# A nanobody against a putative transcriptional regulator from Oxalobacteraceae

The most distinctive residue of this site is a helix tyrosine that the binder's long third loop meets with both side chains and backbone. The target is a putative transcriptional regulator from Oxalobacteraceae, and the chain studied may be one domain of it. The binder is a nanobody, numbered sequentially along the chain shown. All structures and binding effects here were computed rather than measured, and they may be wrong.

Target sequence: MKPMKFGIATVAEQRARSLAIAAGARQRMPGEPDVWFPSISALASVLSDENMALLRCIREAKPESMKELARLAGKQESNVSRSLHTMQEYGLVRLVKTGRTVKPEVAVSEVTLSLPC

Starting nanobody: QVQLQESGGGLVQAGGSLRLSCATSTHLSSLYLVAWFRQAPGKEREFVAVLFLSDGSTDYANSVKNRFTISRDNAKNTVYLQMNSLKPEDTAVYYCAAIRKLPLGGYRLGGFNWGQGTQVTVSS

The tyrosine is Y90 of the target. In the starting design, L102, P103 and L104 of CDR3 packed on it, and the backbones of L104 and G105 hydrogen-bonded to it. Beside it, target E89 formed a salt bridge with binder R100. Elsewhere, target R15 met F52, D55 and S57 of CDR2. Each design below was compared with the baseline, meaning the best design so far.

## Loop contacts at Y90, R15 and E89

The first design carried G105P, in CDR3. G105 made a backbone hydrogen bond to target Y90. The G105P variant looked, by prediction, like a worse binder than the baseline, which was kept. P105 had no reliably placed contacts. Proline is more rigid than glycine, which may have disturbed the loop here.

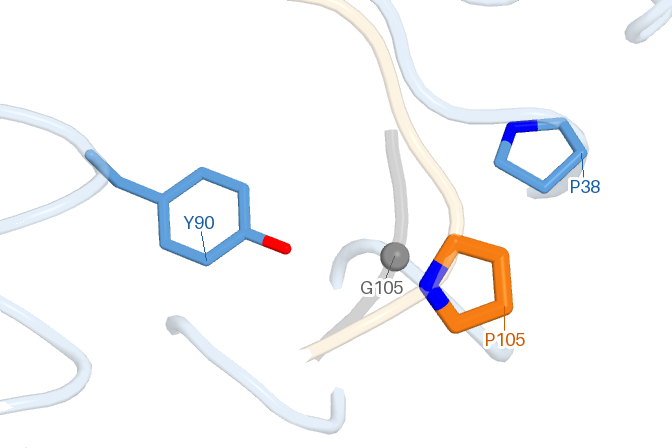
G105P, with the old side chain in gray, the new one in orange and target residues P38 and Y90 in blue. Only one of the repeated predictions is pictured each time, with dashes for its possible hydrogen bonds; some don't hold up in repeat predictions, and the text doesn't count them.

The next design carried F52W, in CDR2, where F52 packed on target R15. The predicted binding call was no change, and the baseline stayed. W52 packed on both R15 and L19, while the R108 side chain lost its hydrogen bond to the backbone of Y90. The larger ring's added contact may have been offset by that loss.

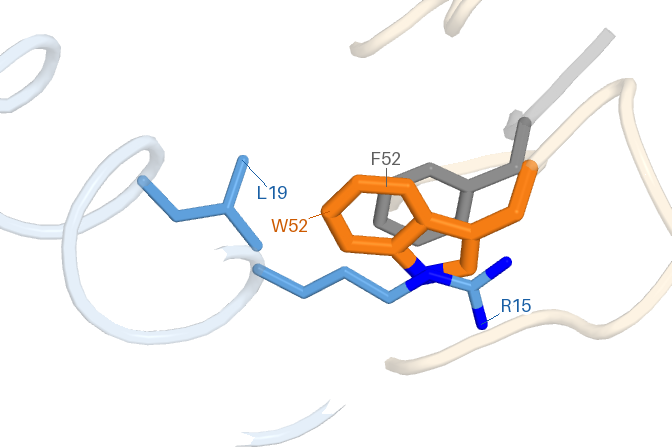
F52W beside target residues R15 and L19.

Two CDR3 mutations came together next, R100H and F112R. R100 formed the salt bridge with target E89, and F112 packed on S18 and A22. There was reason to expect weaker binding from the pair, so the baseline stayed. Neither new side chain was placed with confidence. Histidine is a less dependable positive charge than arginine, which may have weakened the pairing with E89, but the two effects cannot be separated.

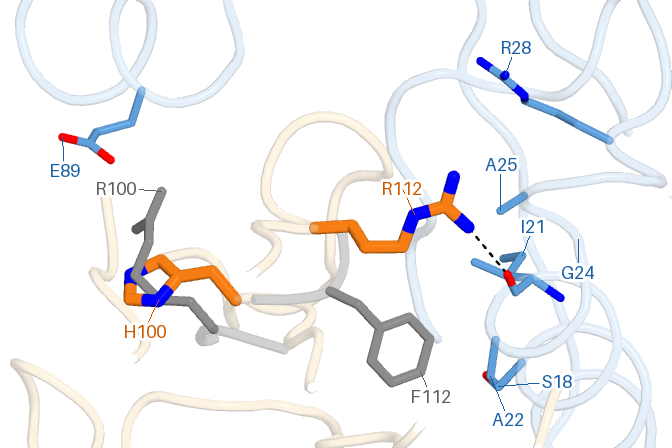
F112R and R100H, with target residues S18, I21, A22, G24, A25, R28 and E89.

In CDR2, S57N was tested alone. S57 hydrogen-bonded to target R15. The S57N variant should, by prediction, bind the target more tightly than the baseline, and it became the new baseline. Yet N57 made only slight contact with R15, P103 no longer packed on T86, and R108 lost a hydrogen bond to the backbone of E89. The contacts do not explain the gain.

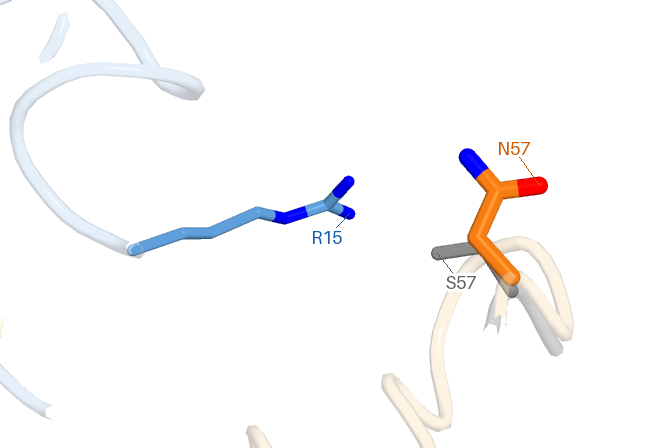
S57N beside target residue R15.

## CDR3 along the helix, with CDR2 alongside

The following design combined L104F and G110E, both in CDR3. L104 packed on target S45, V46, T86 and Y90 and made a backbone hydrogen bond to Y90; G110 had no steady contact. The pair looked, by prediction, like a far better binder than the baseline and replaced it. F104 kept S45, V46 and T86 but not Y90, whereas E110 packed on R28 and formed a salt bridge with it. P103 gained a backbone hydrogen bond to Y90 as G105 lost its own. The new opposite-charge pair is a plausible contributor, though neither mutation was isolated.

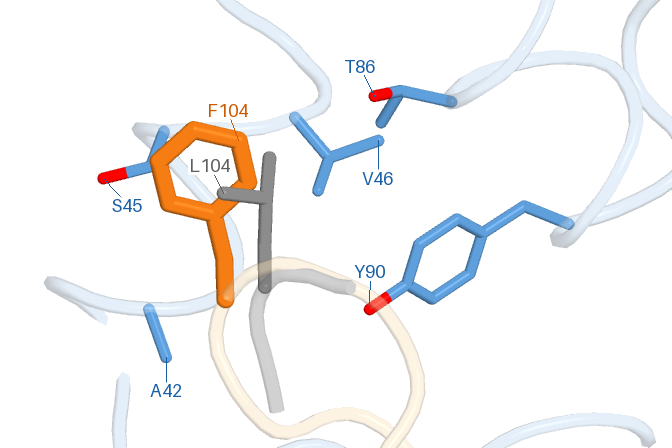
L104F, with target residues A42, S45, V46, T86 and Y90.

N57S then put serine back at position 57, where N57 only grazed target R15. The predicted binding call was a large loss, and the baseline stayed. S57 regained its hydrogen bond to R15, but Y32 stopped packing on V11, and the Y107 side chain lost hydrogen bonds to the backbones of A9 and T10. The result agreed with the earlier test at this position, and the bond to R15 evidently did not decide the ranking. The underlying cause remains unclear.

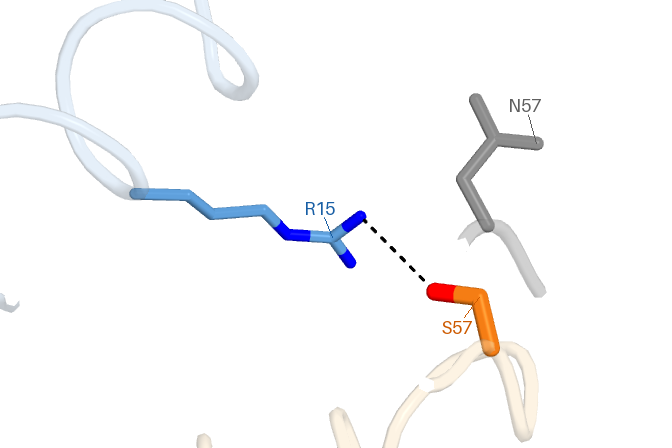
N57S beside target residue R15.

G106A changed a CDR3 glycine whose backbone hydrogen-bonded to target Y90. There was reason to expect much weaker binding, and the baseline was kept. A106 packed on the target's F37 and Y90; F104 moved from T86 toward A42, and Y107 lost its hydrogen bonds to A9 and T10. Even a methyl group may be too large at this spot.

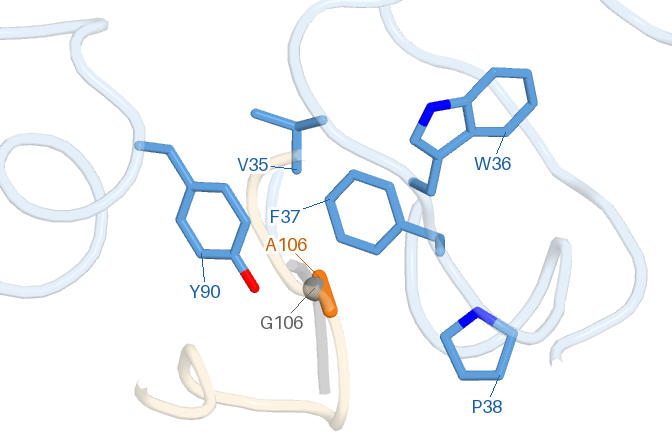
G106A, with target residues V35, W36, F37, P38 and Y90.

G106F placed a large aromatic side chain at the same position, again replacing the glycine that bonded to Y90 through its backbone. The variant should, by prediction, bind far less tightly than the baseline, which stayed. F106 had no reliably placed contacts. Its bulk probably does not fit where glycine sat.

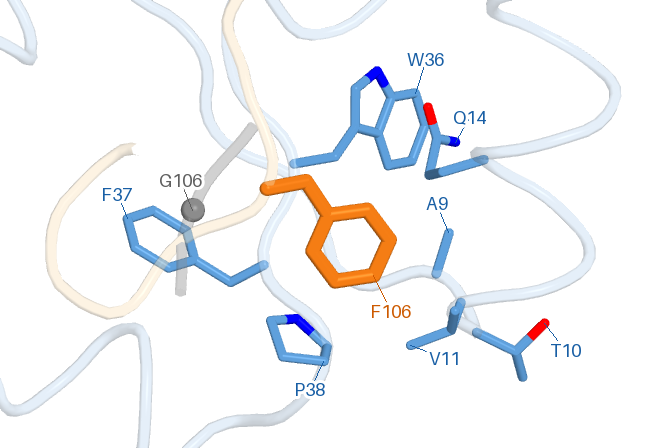
G106F, with target residues A9, T10, V11, Q14, W36, F37 and P38.

P103N altered a CDR3 proline that packed on target T86 and E89 and made a backbone hydrogen bond to Y90. It looked, by prediction, like a far worse binder, and the baseline stayed. N103 hydrogen-bonded to T86, and its backbone bonded to both E89 and Y90, but its packing was gone. Losing nonpolar surface may have cost more than the added polar contacts returned.

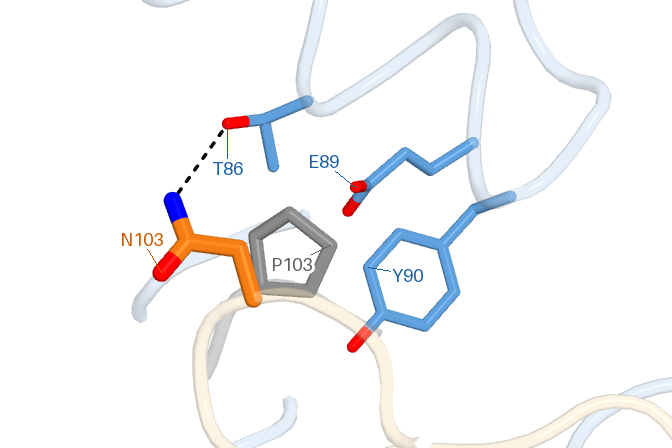
P103N, with target residues T86, E89 and Y90.

R108F replaced a CDR3 arginine that packed on target V35 and whose side chain hydrogen-bonded to the backbone of E89. The predicted binding call was a loss, and the baseline stayed. F108 packed on V35 and Y90, and Y107 exchanged its contacts with A9 and T10 for ones with Q14. Phenylalanine cannot replace arginine's side-chain hydrogen bond, a likely part of the cost.

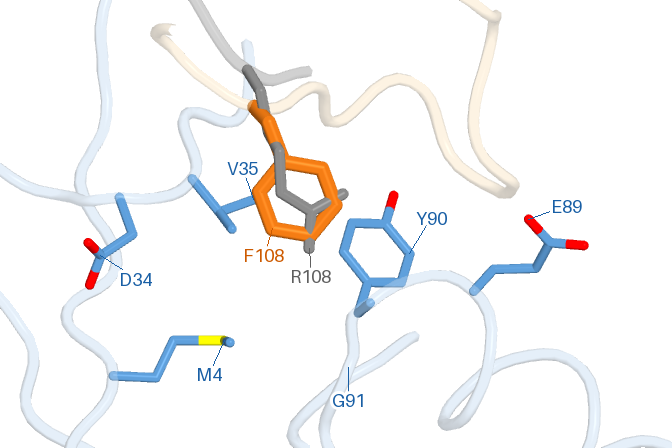
R108F, with target residues M4, D34, V35, E89, Y90 and G91.

## CDR1, CDR2 and the end of CDR3

Y32H in CDR1 and F52L in CDR2 were made together. Y32 packed on target V11, and F52 on V11 and R15. There was reason to expect much weaker binding from the pair, and the baseline was kept. H32 made slight contact with V11, L52 kept only R15, and the salt bridge between D55 and R15 disappeared. Less aromatic, nonpolar surface near V11 may have contributed, but the mutations were not separated.

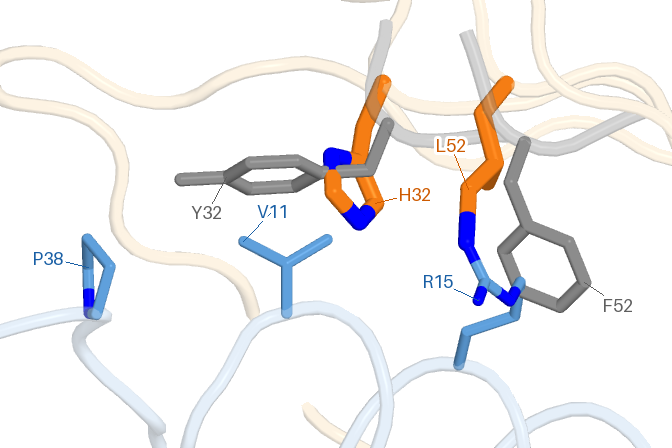
F52L and Y32H, with target residues V11, R15 and P38.

Y32F was paired with F112L, at the end of CDR3. Y32 packed on target V11, and F112 on S18 and A22. The pair should, by prediction, bind far less tightly than the baseline, which stayed. F32 made only slight contact with Q14 and S18, and L112 had no steady contact. Leucine's smaller, nonaromatic side chain may fill the space near S18 and A22 less well, though Y32F could equally have mattered.

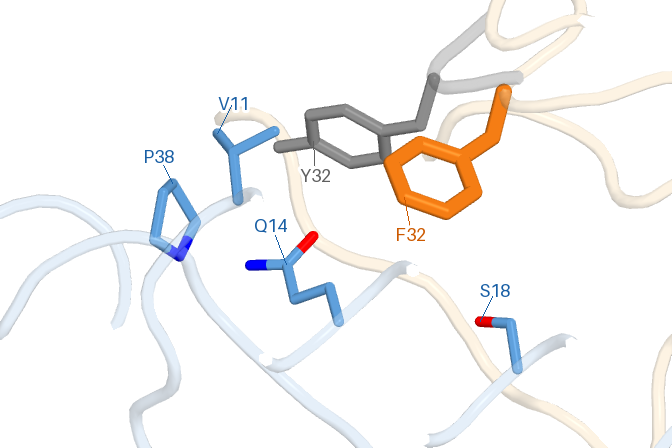
Y32F, with target residues V11, Q14, S18 and P38.

F52L returned in a pair with P103R. F52 packed on target V11 and R15; P103 packed on T86 and E89, with its backbone bonded to Y90. The pair looked, by prediction, like a far worse binder, and the baseline stayed. L52 kept R15, but the D55 salt bridge was lost. R103 hydrogen-bonded to T86 and sat close to target R82, where like charges may repel. The pair leaves each share of the loss unknown.

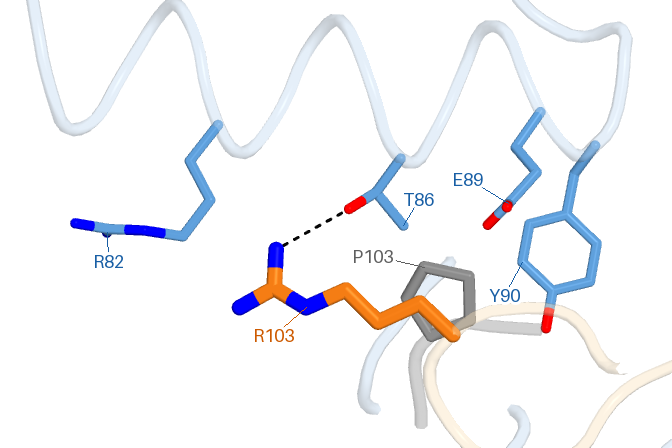
P103R, with target residues R82, T86, E89 and Y90.

Y32W and F112M came next as a pair. Y32 packed on target V11, and F112 on S18 and A22. The predicted binding call was a large loss, and the baseline stayed. W32 packed on V11, Q14 and R15 and hydrogen-bonded to S18, while M112 kept only A22. More contact at position 32 did not rescue the pair; the loss of the aromatic ring at 112 is one possible reason.

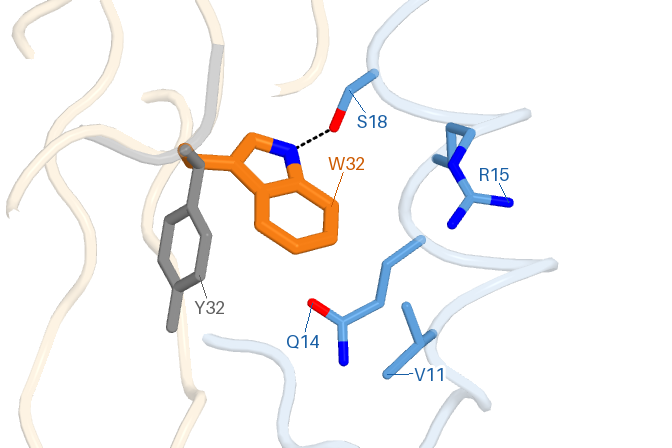
Y32W, with the old binder laid onto the new pose and target residues V11, Q14, R15 and S18.

## CDR2 at R15 and CDR3 at Y90

F52H was tested alone in CDR2, where F52 packed on target V11 and R15. There was reason to expect stronger binding, and this variant became the new baseline. H52 packed on R15 but not V11. Binder F37 gained L19 and P103 gained Y90, although Y107 lost its hydrogen bonds to A9 and T10. Histidine keeps an aromatic ring for R15 while being more polar, which may suit this spot.

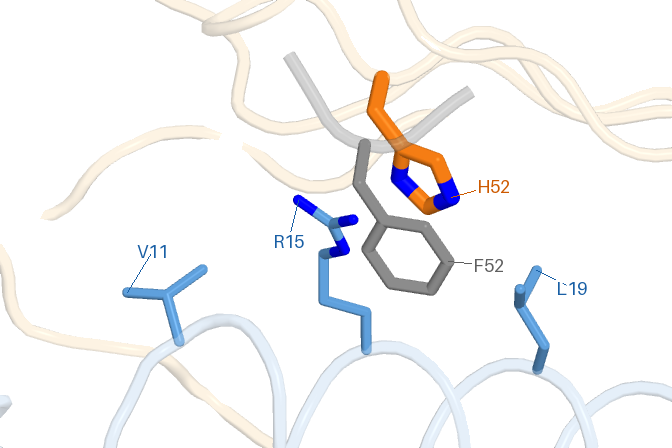
F52H, with target residues V11, R15 and L19.

G106A was then made on this new baseline, where G106 still made its backbone hydrogen bond to target Y90. The variant should, by prediction, bind far less tightly, and the baseline stayed. A106 packed on the target's F37 and Y90, while the D55 salt bridge with R15 and a backbone hydrogen bond from L109 to D34 were lost. The added methyl group again seems poorly accommodated.

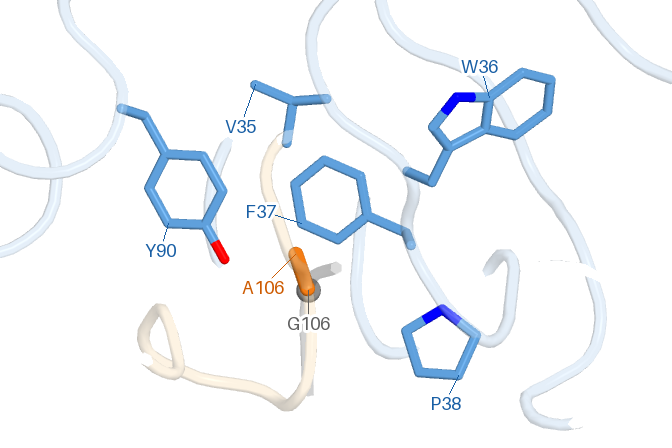
G106A in the later baseline, with target residues V35, W36, F37, P38 and Y90.

The best design overall therefore carried F52H, S57N, L104F and G110E, and was predicted to bind far better than the starting nanobody.

Final nanobody: QVQLQESGGGLVQAGGSLRLSCATSTHLSSLYLVAWFRQAPGKEREFVAVLHLSDGNTDYANSVKNRFTISRDNAKNTVYLQMNSLKPEDTAVYYCAAIRKLPFGGYRLEGFNWGQGTQVTVSS

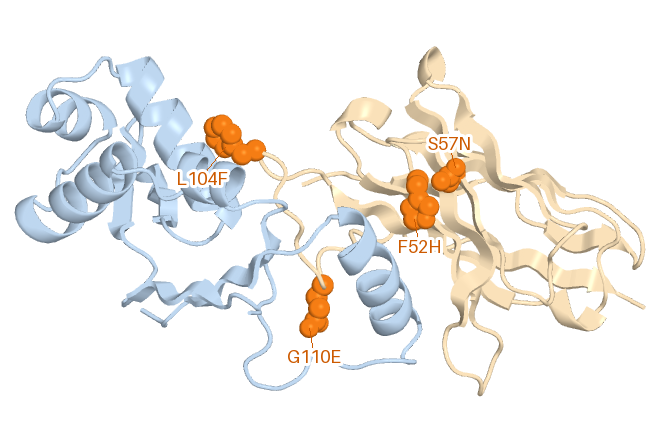
The whole final complex, with the target in pale blue, the binder in pale orange and the side chains that differ from the start as orange spheres.

## What this target favors in a binder

The predictions favor a compact CDR3 turn against Y90. Position 106 should stay glycine: alanine, tested twice, and phenylalanine were all predicted to be much weaker. Proline at 105 was also unfavorable. Position 103 favors proline's nonpolar packing; asparagine alone fared far worse, and arginine did too, though alongside another mutation.

Charge should match the target's. R108 is worth keeping over phenylalanine, and R100 suits E89, though its only replacement came in a pair. E110 opposite R28 is reasonable, but its benefit was never separated from that of F104, which packs on S45, V46 and T86.

Near R15, position 52 favors an aromatic side chain. Histidine was preferred to phenylalanine, tryptophan made no difference in the starting design, and leucine appeared only in losing pairs. Asparagine was preferred to serine at 57 in both directions, for reasons the contacts do not show.

Y32 and F112 are best left alone for now, since every replacement lost, but always in pairs. Extra contacts are not a sufficient guide: several variants gained them and were still predicted to bind less well.